Mutations in an antibody Fv against an RNA methyltransferase

The starting design is an antibody Fv: VH: QVQLQESGPGLVKPSETLSLTCTVSGFSVSDYFLHWVRQAPGKGLEWLGVILPDGSTYYNTPFTSRLTISVDTSKNQFSLKLSSVTAADTAVYYCARNTIDDGLHWGQGTLVTVSS VL: EIVLTQSPDFQSVTPKEKVTITCRASQSIREPLHWYQQKPDQSPKLLIKHASELESGIPSRFSGSGSGTDFTLTINSLEAEDAATYYCQQPLKIRRTFGQGTKLEIK

Its target is an RNA methyltransferase from Pseudomonadota, possibly a single domain: MCIGVPMQVIEAGPYWAWCQGPGDPTQVDTRLLGEQRPGTWLLVFQGAAREVLSEDRARLVLDALAALRAAAAGESFDHLFPDLVGREPQLPEFLRKV

Co-folded model of the target and the binder:
């Protein structure tokens, strides 16, 4: 079973959005939730936005995903995270307090 | 009215840097995804890269070591530099902007020939 | 990288004929697939967006269908002006890719 990934909207159209998660930006289907504003956090599962997340909730989920990947002891879990790009999770720069 | 126009030298010597500028009108380069695409004579379209409004760049994998896309907001222009060119880099080069539907709005294209 | 493979590479066609061009993606891309038309010495022109949505100003003889990995562009009654090269393109990932192109020529 795939695990949902928090992603933040960069640019939105009427039924899609470019979103930034731990990996490279990807286009996300937003038809279930409707048009989203840039800056909104979305829980993305299999290329579709499933719910809107608060910034705090998105950060907690991202931290949990990073811990899960670290606990894997070097074994790949990419089959659990089909919506991630690359192998190393990263927090989006705008999530960090500067 | 949205327009994009490529400019730069039509002839570049092997091993040198290909440098092109896209001059735009009808929009600000700071507000859109900006792309470069090329087409070798008689061949298909090849996407080269994009620069986002925040300055982030994403390049087609074979070009990551040779390609630089940058923006000059004061001139409302964006540019392409491709280093260490060979005859294989001979192509028509297009600049482009995202449309509202996430398609591409293309410039007219400019032919660049790499030859001794 | 998402590879797009078009078929056929080339087709000689007769006016009024129904023409079908296919694009196959190396992995599921759901619906984000665009079709472009390019006539000789011109820039590409957007025809179909998100697999099936006709761009404004494009004649209704053009249609698109498909999702996942298999996509089709159909020209229902070919006109002479439709002789061109057609490209599919995926905008699912920030690094776009194009299909290799399908050239249509009039017999």
């Amino acid at each position: 079973m795939c695990i949902g990934v928090p992603m933040q909207v960069i640019e939105a159209g009427p039924y899609w959005a470019w979103c930034q998660g731990p990996g490279d930006p990807t286009q996300v289907d937003t038809r279930l939730l409707g048009e989203q504003r840039p800056g909104t956090w979305l829980l993305v599962f299999q290329g579709a936005a499933r719910e809107v997340l608060s910034e705090d909730r998105a950060r907690l989920v991202l931290d949990a995903l990073a811990a899960l990947r670290a606990a894997a002891a070097g074994e790949s879990f990419d089959h659990l995270f089909p919506d991630l790009v690359g192998r190393e999770p990263q927090l989006p720069e705008f999530l960090r307090k500067v | 009215q949205v327009q994009l126009q490529e400019s730069g030298p039509g002839l570049v010597k092997p091993s040198e840097t290909l440098s092109l500028t896209c001059t735009v009108s009808g929009f600000s380069v700071s507000d859109y995804f900006l792309h470069w695409v090329r087409q070798a004579p008689g061949k298909g379209l090849e996407w080269l890269g994009v620069i986002l409004p925040d300055g982030s760049t994403y390049y087609n994998t074979p070009f990551t070591s040779r390609l630089t896309i940058s923006v000059d907001t004061s001139k409302n222009q964006f540019s392409l530099k491709l280093s260490s060119v060979t005859a294989a880099d001979t192509a028509v080069y297009y600049c482009a902007r995202n449309t509202i539907d996430d398609g591409l709005h293309w410039g007219q294209g400019t032919l660049v020939t790499v030859s001794s | 990288e998402i590879v797009l493979t078009q078929s056929p590479d080339f087709q000689s066609v007769t006016p009024k004929e129904k023409v079908t061009i296919t694009c196959r993606a190396s992995q599921s891309i759901r619906e984000p697939l665009h079709w472009y038309q390019q006539k000789p010495d011109q820039s590409p022109k957007l025809l179909i967006k998100h697999a099936s949505e006709l761009e404004s100003g494009i004649p209704s003889r053009f249609s698109g269908s498909g999702s996942g990995t298999d996509f089709t562009l159909t020209i229902n009654s070919l006109e002479a002006e439709d002789a061109a090269t057609y490209y599919c393109q995926q905008p699912l990932k920030i690094r776009r890719t194009f299909g290799q192109g399908t050239k249509l020529e009039i017999k």

Numbering is sequential along each chain. Binder residues are labelled VH or VL, and unlabelled residues are the target's. All structures and effects on binding are computed, not measured, and reflect how a model judges the interface.

The Fv sits across strands and loops around target W16, W18 and Q27. VH F33, VH D102, VL I94 and VL R96 surround W18, while VL H50 lies against Y15 and W16. The backbones of VL L92 and VL I94 pair with those of Q27 and P25. Salt bridges join VL E31 to R31 and VL R95 to D24. Each variant is compared with the parent sequence, the best design so far.

1. The predicted grip of the VL E31D + VL R96S variant loosens sharply. In the parent, VL E31 pairs with R31 and VL R96 lies against W18; the variant cannot be placed reliably. Aspartate keeps the charge with less reach, and serine offers the tryptophan little surface, so either mutation could be responsible.

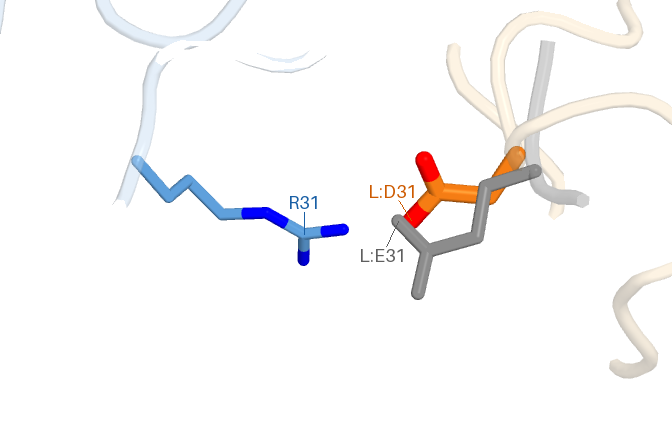
VL E31D beside target R31, overlaid on the parent pose, with the old side chain gray, the new one orange and the target blue. Dashes in these pictures mark polar contacts in a single prediction; a bond that most other predictions lack is treated as absent in the text.

2. With VH D102R + VL I94L, the Fv is predicted to bind far worse. VH D102 touches both tryptophans and hydrogen bonds to W18 and Q27, while VL I94 rests on W18 and P25. No dependable pose emerges for the variant. A larger, oppositely charged arginine may disrupt this patch, though leucine's different branching could also matter.

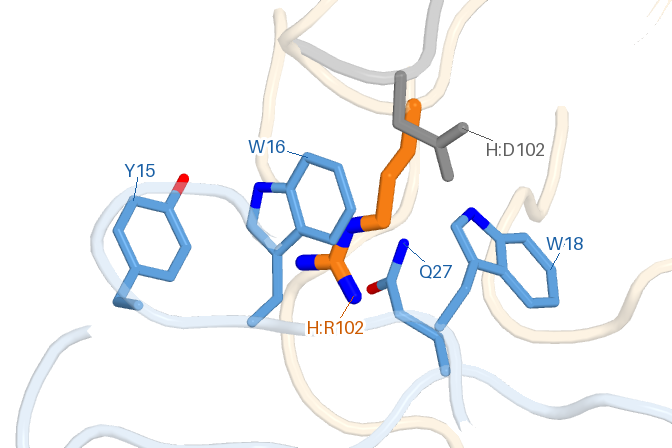
VH D102R on the parent pose, with target Y15, W16, W18 and Q27.

3. Computed affinity after VH D101T is greatly reduced. The aspartate only grazes W16, and the variant's placement is uncertain, so the contacts do not explain the loss. The branched threonine may alter the shape of CDR-H3.

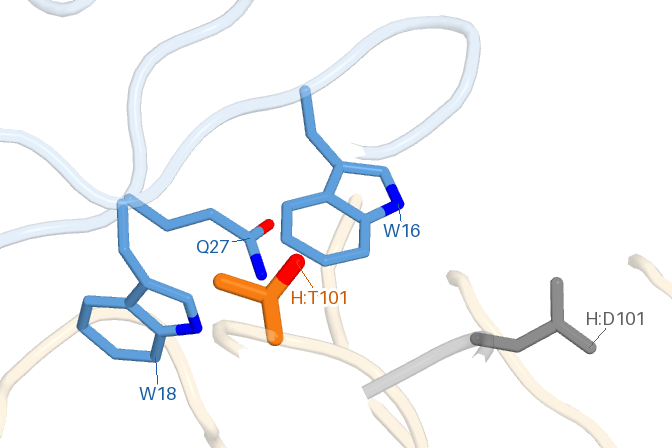
VH D101T on the parent pose, with target W16, W18 and Q27.

4. The modelled grip of the VL P32Q variant loosens. Proline rests against Q27, and the glutamine variant has no trustworthy pose. A flexible, polar side chain may be a poorer packing partner here than a ring.

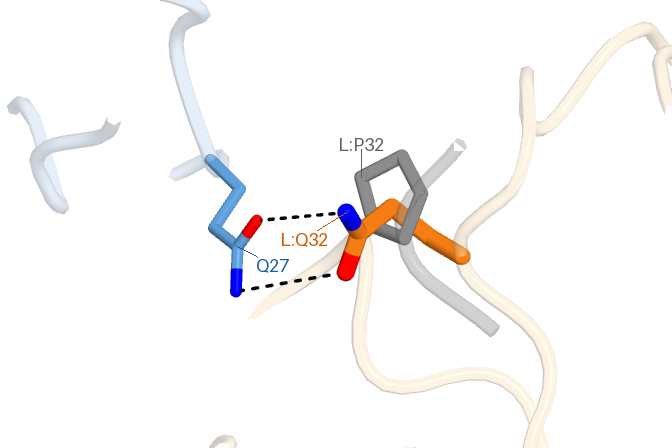
VL P32Q beside target Q27.

5. With VH D102I + VL E31D, the Fv is expected to bind much worse. Isoleucine cannot make the side-chain hydrogen bonds of VH D102, and the shorter acid may struggle to reach R31. The variant's pose is unresolved, and the effects cannot be separated.

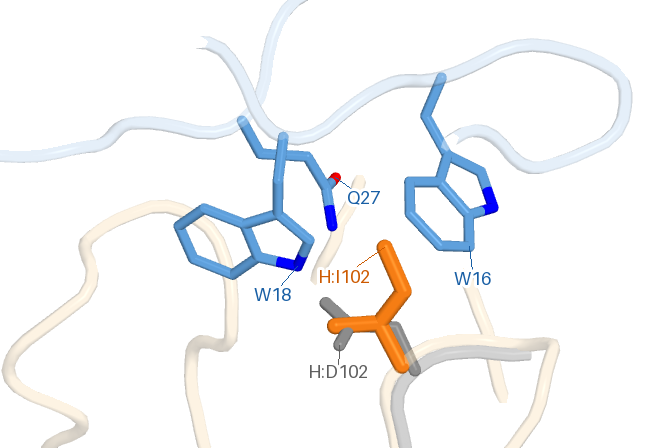
VH D102I on the parent pose, with target W16, W18 and Q27.

6. Predicted affinity after VL H50W + VL R95Y falls steeply. VL H50 hydrogen bonds to Y15 and Q27 and nestles against Y15 and W16, where tryptophan may be too bulky. Tyrosine removes the charge that pairs VL R95 with D24. No reliable pose is available to check either explanation.

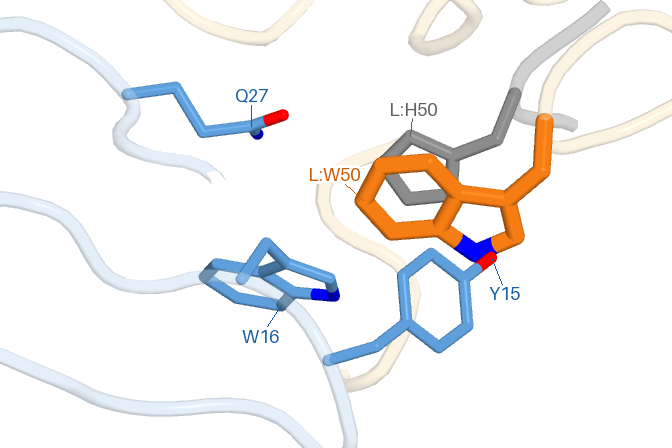
VL H50W on the parent pose, with target Y15, W16 and Q27.

7. The computed grip of the variant with VL R95Y alone loosens greatly. This mutation is enough to leave the Fv without a settled pose, which suggests that the salt bridge to D24 is an important anchor. It also leaves the separate cost of VL H50W unknown. The starting design remains the parent sequence.

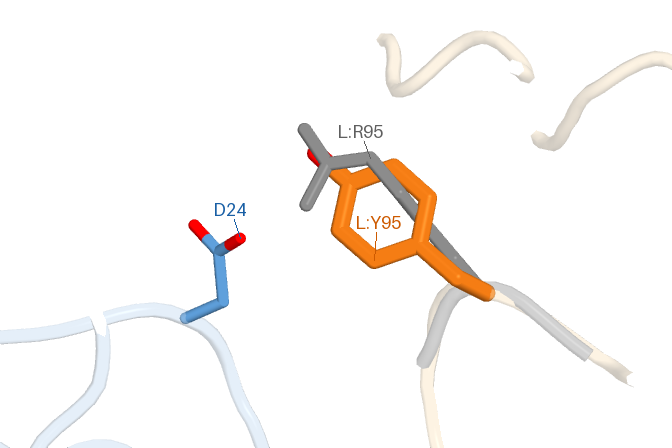
VL R95Y on the parent pose, with target D24.

8. With VH T99D + VL P32F, the Fv is predicted to bind far better. Phenylalanine keeps proline's contact with Q27 and extends to W16, while VH position 99 makes no lasting target contact before or after. Elsewhere, VH P53 meets E11, and VH I100 gains packing against A12 and a backbone hydrogen bond to Q27. VH D102 loses its hydrogen bonds to W18 and Q27, and VL E31 its salt bridge. Aromatic packing on W16 is a plausible source of the gain, but VH D99 may contribute by reshaping CDR-H3. Both mutations enter the parent sequence.

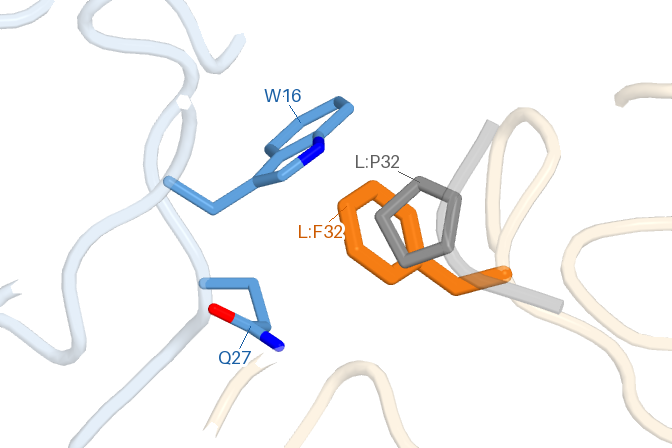
VL P32F with target W16 and Q27.

9. Modelled affinity after VH Y58V + VL R30T is much reduced. In the parent, VH Y58 leans on P25, and VL R30 touches G47 and hydrogen bonds to the Q27 backbone. Both replacements are shorter and may fail to reach these partners, although the variant's pose is too uncertain to tell.

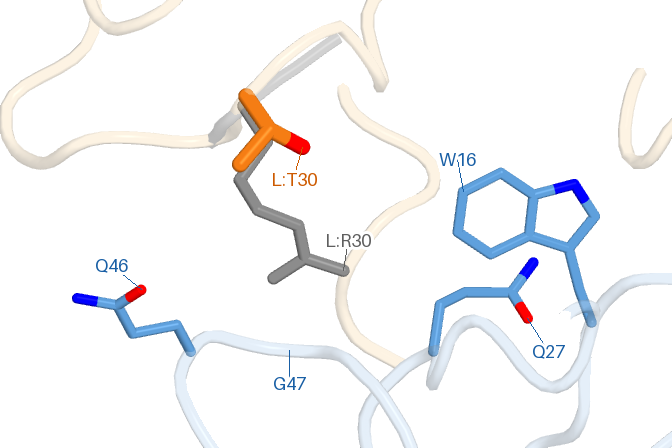
VL R30T on the parent pose, with target W16, Q27, Q46 and G47.

10. The predicted grip of the VL P91D variant tightens. Proline only brushes W18 and Q27, whereas aspartate packs against W18 and hydrogen bonds to Q27 through its backbone. Replacing proline with aspartate may let CDR-L3 settle closer. VL E31 also gains contact with W16, while VH I100 gives up its backbone bond to Q27. This variant becomes the parent sequence.

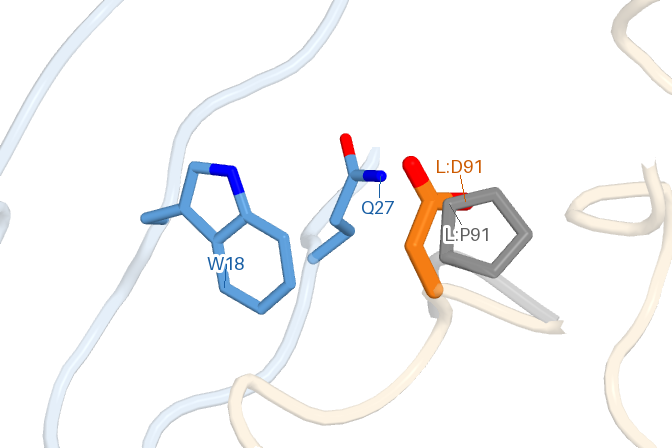
VL P91D with target W18 and Q27, the earlier binder overlaid on the new pose.

11. With VL F32P + VL D91V, the Fv is expected to bind worse. The restored proline touches Q27 but not W16, and valine makes only glancing contact with W18 and Q27, without the backbone bond. A hydrogen bond gained between VL H50 and Q27 apparently does not compensate. Each mutation thins the packing on a tryptophan, so both may contribute.

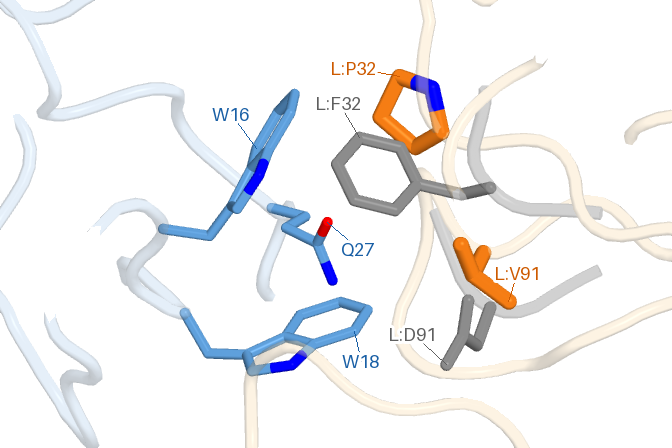
VL F32P + VL D91V with target W16, W18 and Q27.

12. Computed affinity after VL D91S is reduced. Serine loses the close W18 packing and the backbone bond to Q27, and VH I100 loses contact with G13. Merely having a small, polar residue in place of proline therefore seems insufficient to seat this loop.

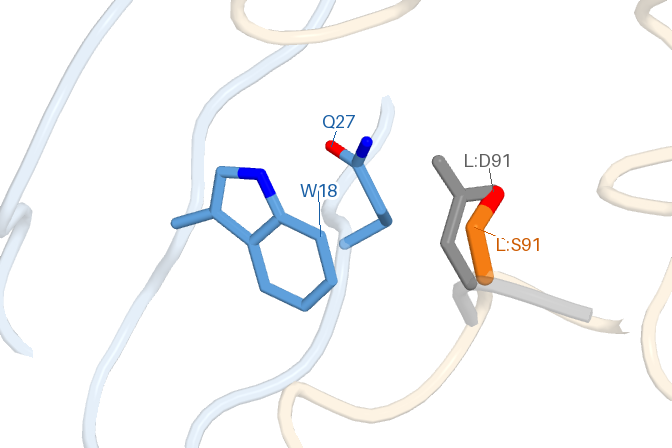
VL D91S with target W18 and Q27.

13. The modelled grip of the VH D54S + VH I100L variant neither tightens nor loosens appreciably. Serine removes a negative charge close to E11 and makes a backbone hydrogen bond to it, and VH L52 also comes against E11. Leucine covers the same E11, A12, G13 and W18 surface as isoleucine. The seemingly favorable contacts bring no net gain, and the parent sequence stays.

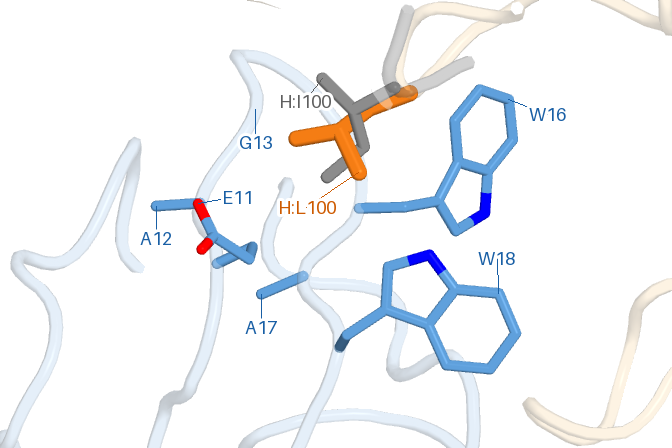
VH I100L with target E11, A12, G13, W16, A17 and W18.

14. With VL D91I, the Fv is predicted to bind worse. Isoleucine skims W18 and Q27 and lacks the backbone bond. VH contacts shift too: VH D102 regains W18 and Q27, while VH P53 leaves E11 and VH I100 leaves E11 and A12. Since proline, valine, serine and isoleucine all sit loosely here, aspartate may support a particular loop geometry.

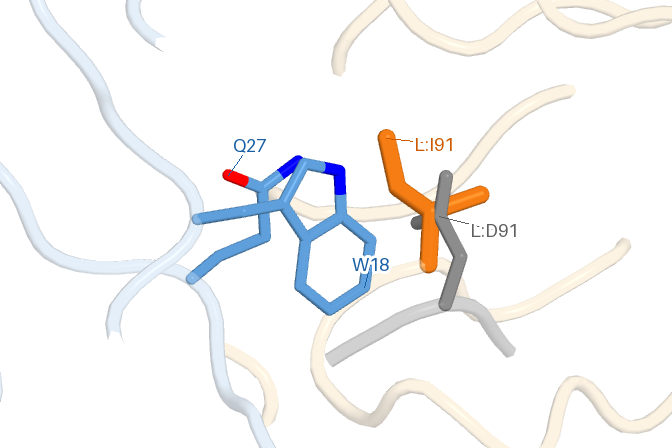
VL D91I with target W18 and Q27.

15. Predicted affinity after VH D54I is essentially unchanged. Isoleucine removes the like charge near E11, packs against I10 and E11, and adds a backbone hydrogen bond to E11. Together with the serine-containing variant, this suggests that the repulsion costs little. The mutation is not kept.

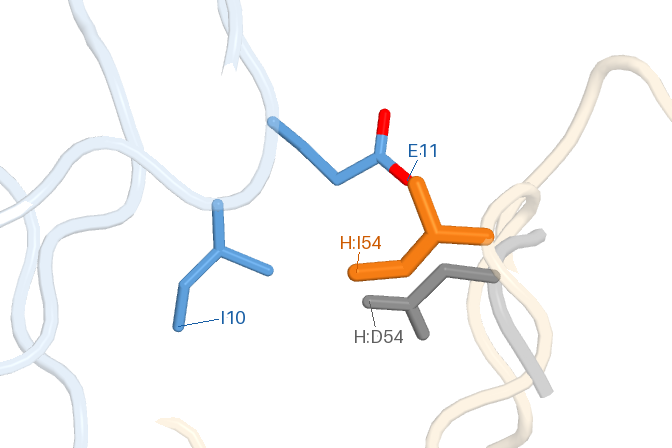
VH D54I with target I10 and E11.

16. The computed grip of the VH D101Q variant stays about the same. Aspartate rests on W16, whereas glutamine stretches along G13, P14, Y15 and W16 and hydrogen bonds to the Y15 and W16 backbone. The cost of ordering and desolvating a longer polar side chain may offset these contacts. The parent sequence is retained.

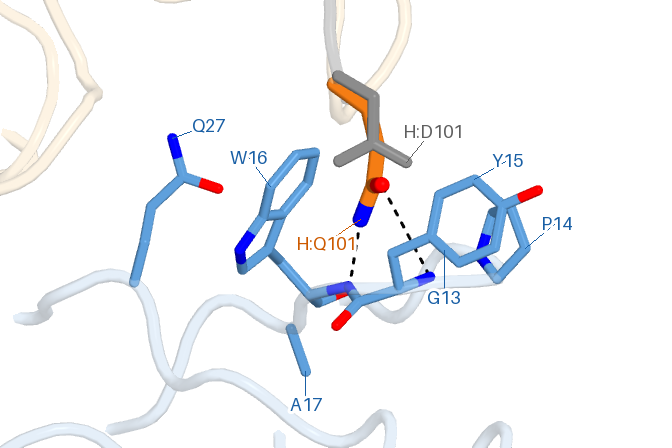
VH D101Q with target G13, P14, Y15, W16, A17 and Q27.

The best design is variant 10, which carries VH T99D + VL P32F + VL P91D. It is predicted to bind far better than the start, with a confidently modelled interface in which the salt bridge from VL E31 to R31 is present again.

Its sequence is: VH: QVQLQESGPGLVKPSETLSLTCTVSGFSVSDYFLHWVRQAPGKGLEWLGVILPDGSTYYNTPFTSRLTISVDTSKNQFSLKLSSVTAADTAVYYCARNDIDDGLHWGQGTLVTVSS VL: EIVLTQSPDFQSVTPKEKVTITCRASQSIREFLHWYQQKPDQSPKLLIKHASELESGIPSRFSGSGSGTDFTLTINSLEAEDAATYYCQQDLKIRRTFGQGTKLEIK

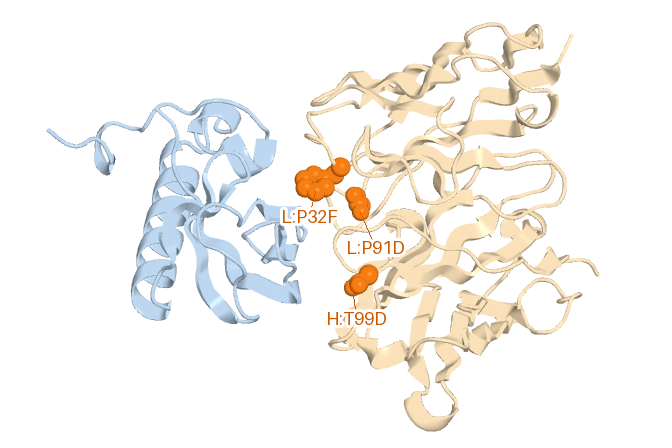
The final complex, with the target pale blue, the Fv pale orange and the side chains that differ from the start as orange spheres.

The predictions favor a binder that covers target W16 and W18 while holding Q27 and its neighbours through backbone hydrogen bonds. They favor phenylalanine at VL 32 against W16, introduced together with VH D99, and aspartate at VL 91 against W18 and Q27. VH F33, VH I100, VL I94 and VL R96 supply the other packing on W18, and VL L92 and VL I94 provide the backbone pairing. At VL 95 they favor a positive side chain facing D24.

Substitutions to avoid are tyrosine at VL 95, glutamine at VL 32, and proline, serine or branched hydrophobic residues at VL 91. VH 101 accepts glutamine in the final design, but threonine fares badly in the starting one. Mutations at VH Y58, VH D102, VL R30, VL E31, VL H50, VL I94 and VL R96 appear only in unfavorable pairs, so these positions merit caution without individual blame. VH 54 tolerates quite different side chains, but extra contacts there, as at VH 101, bring no clear gain in predicted affinity.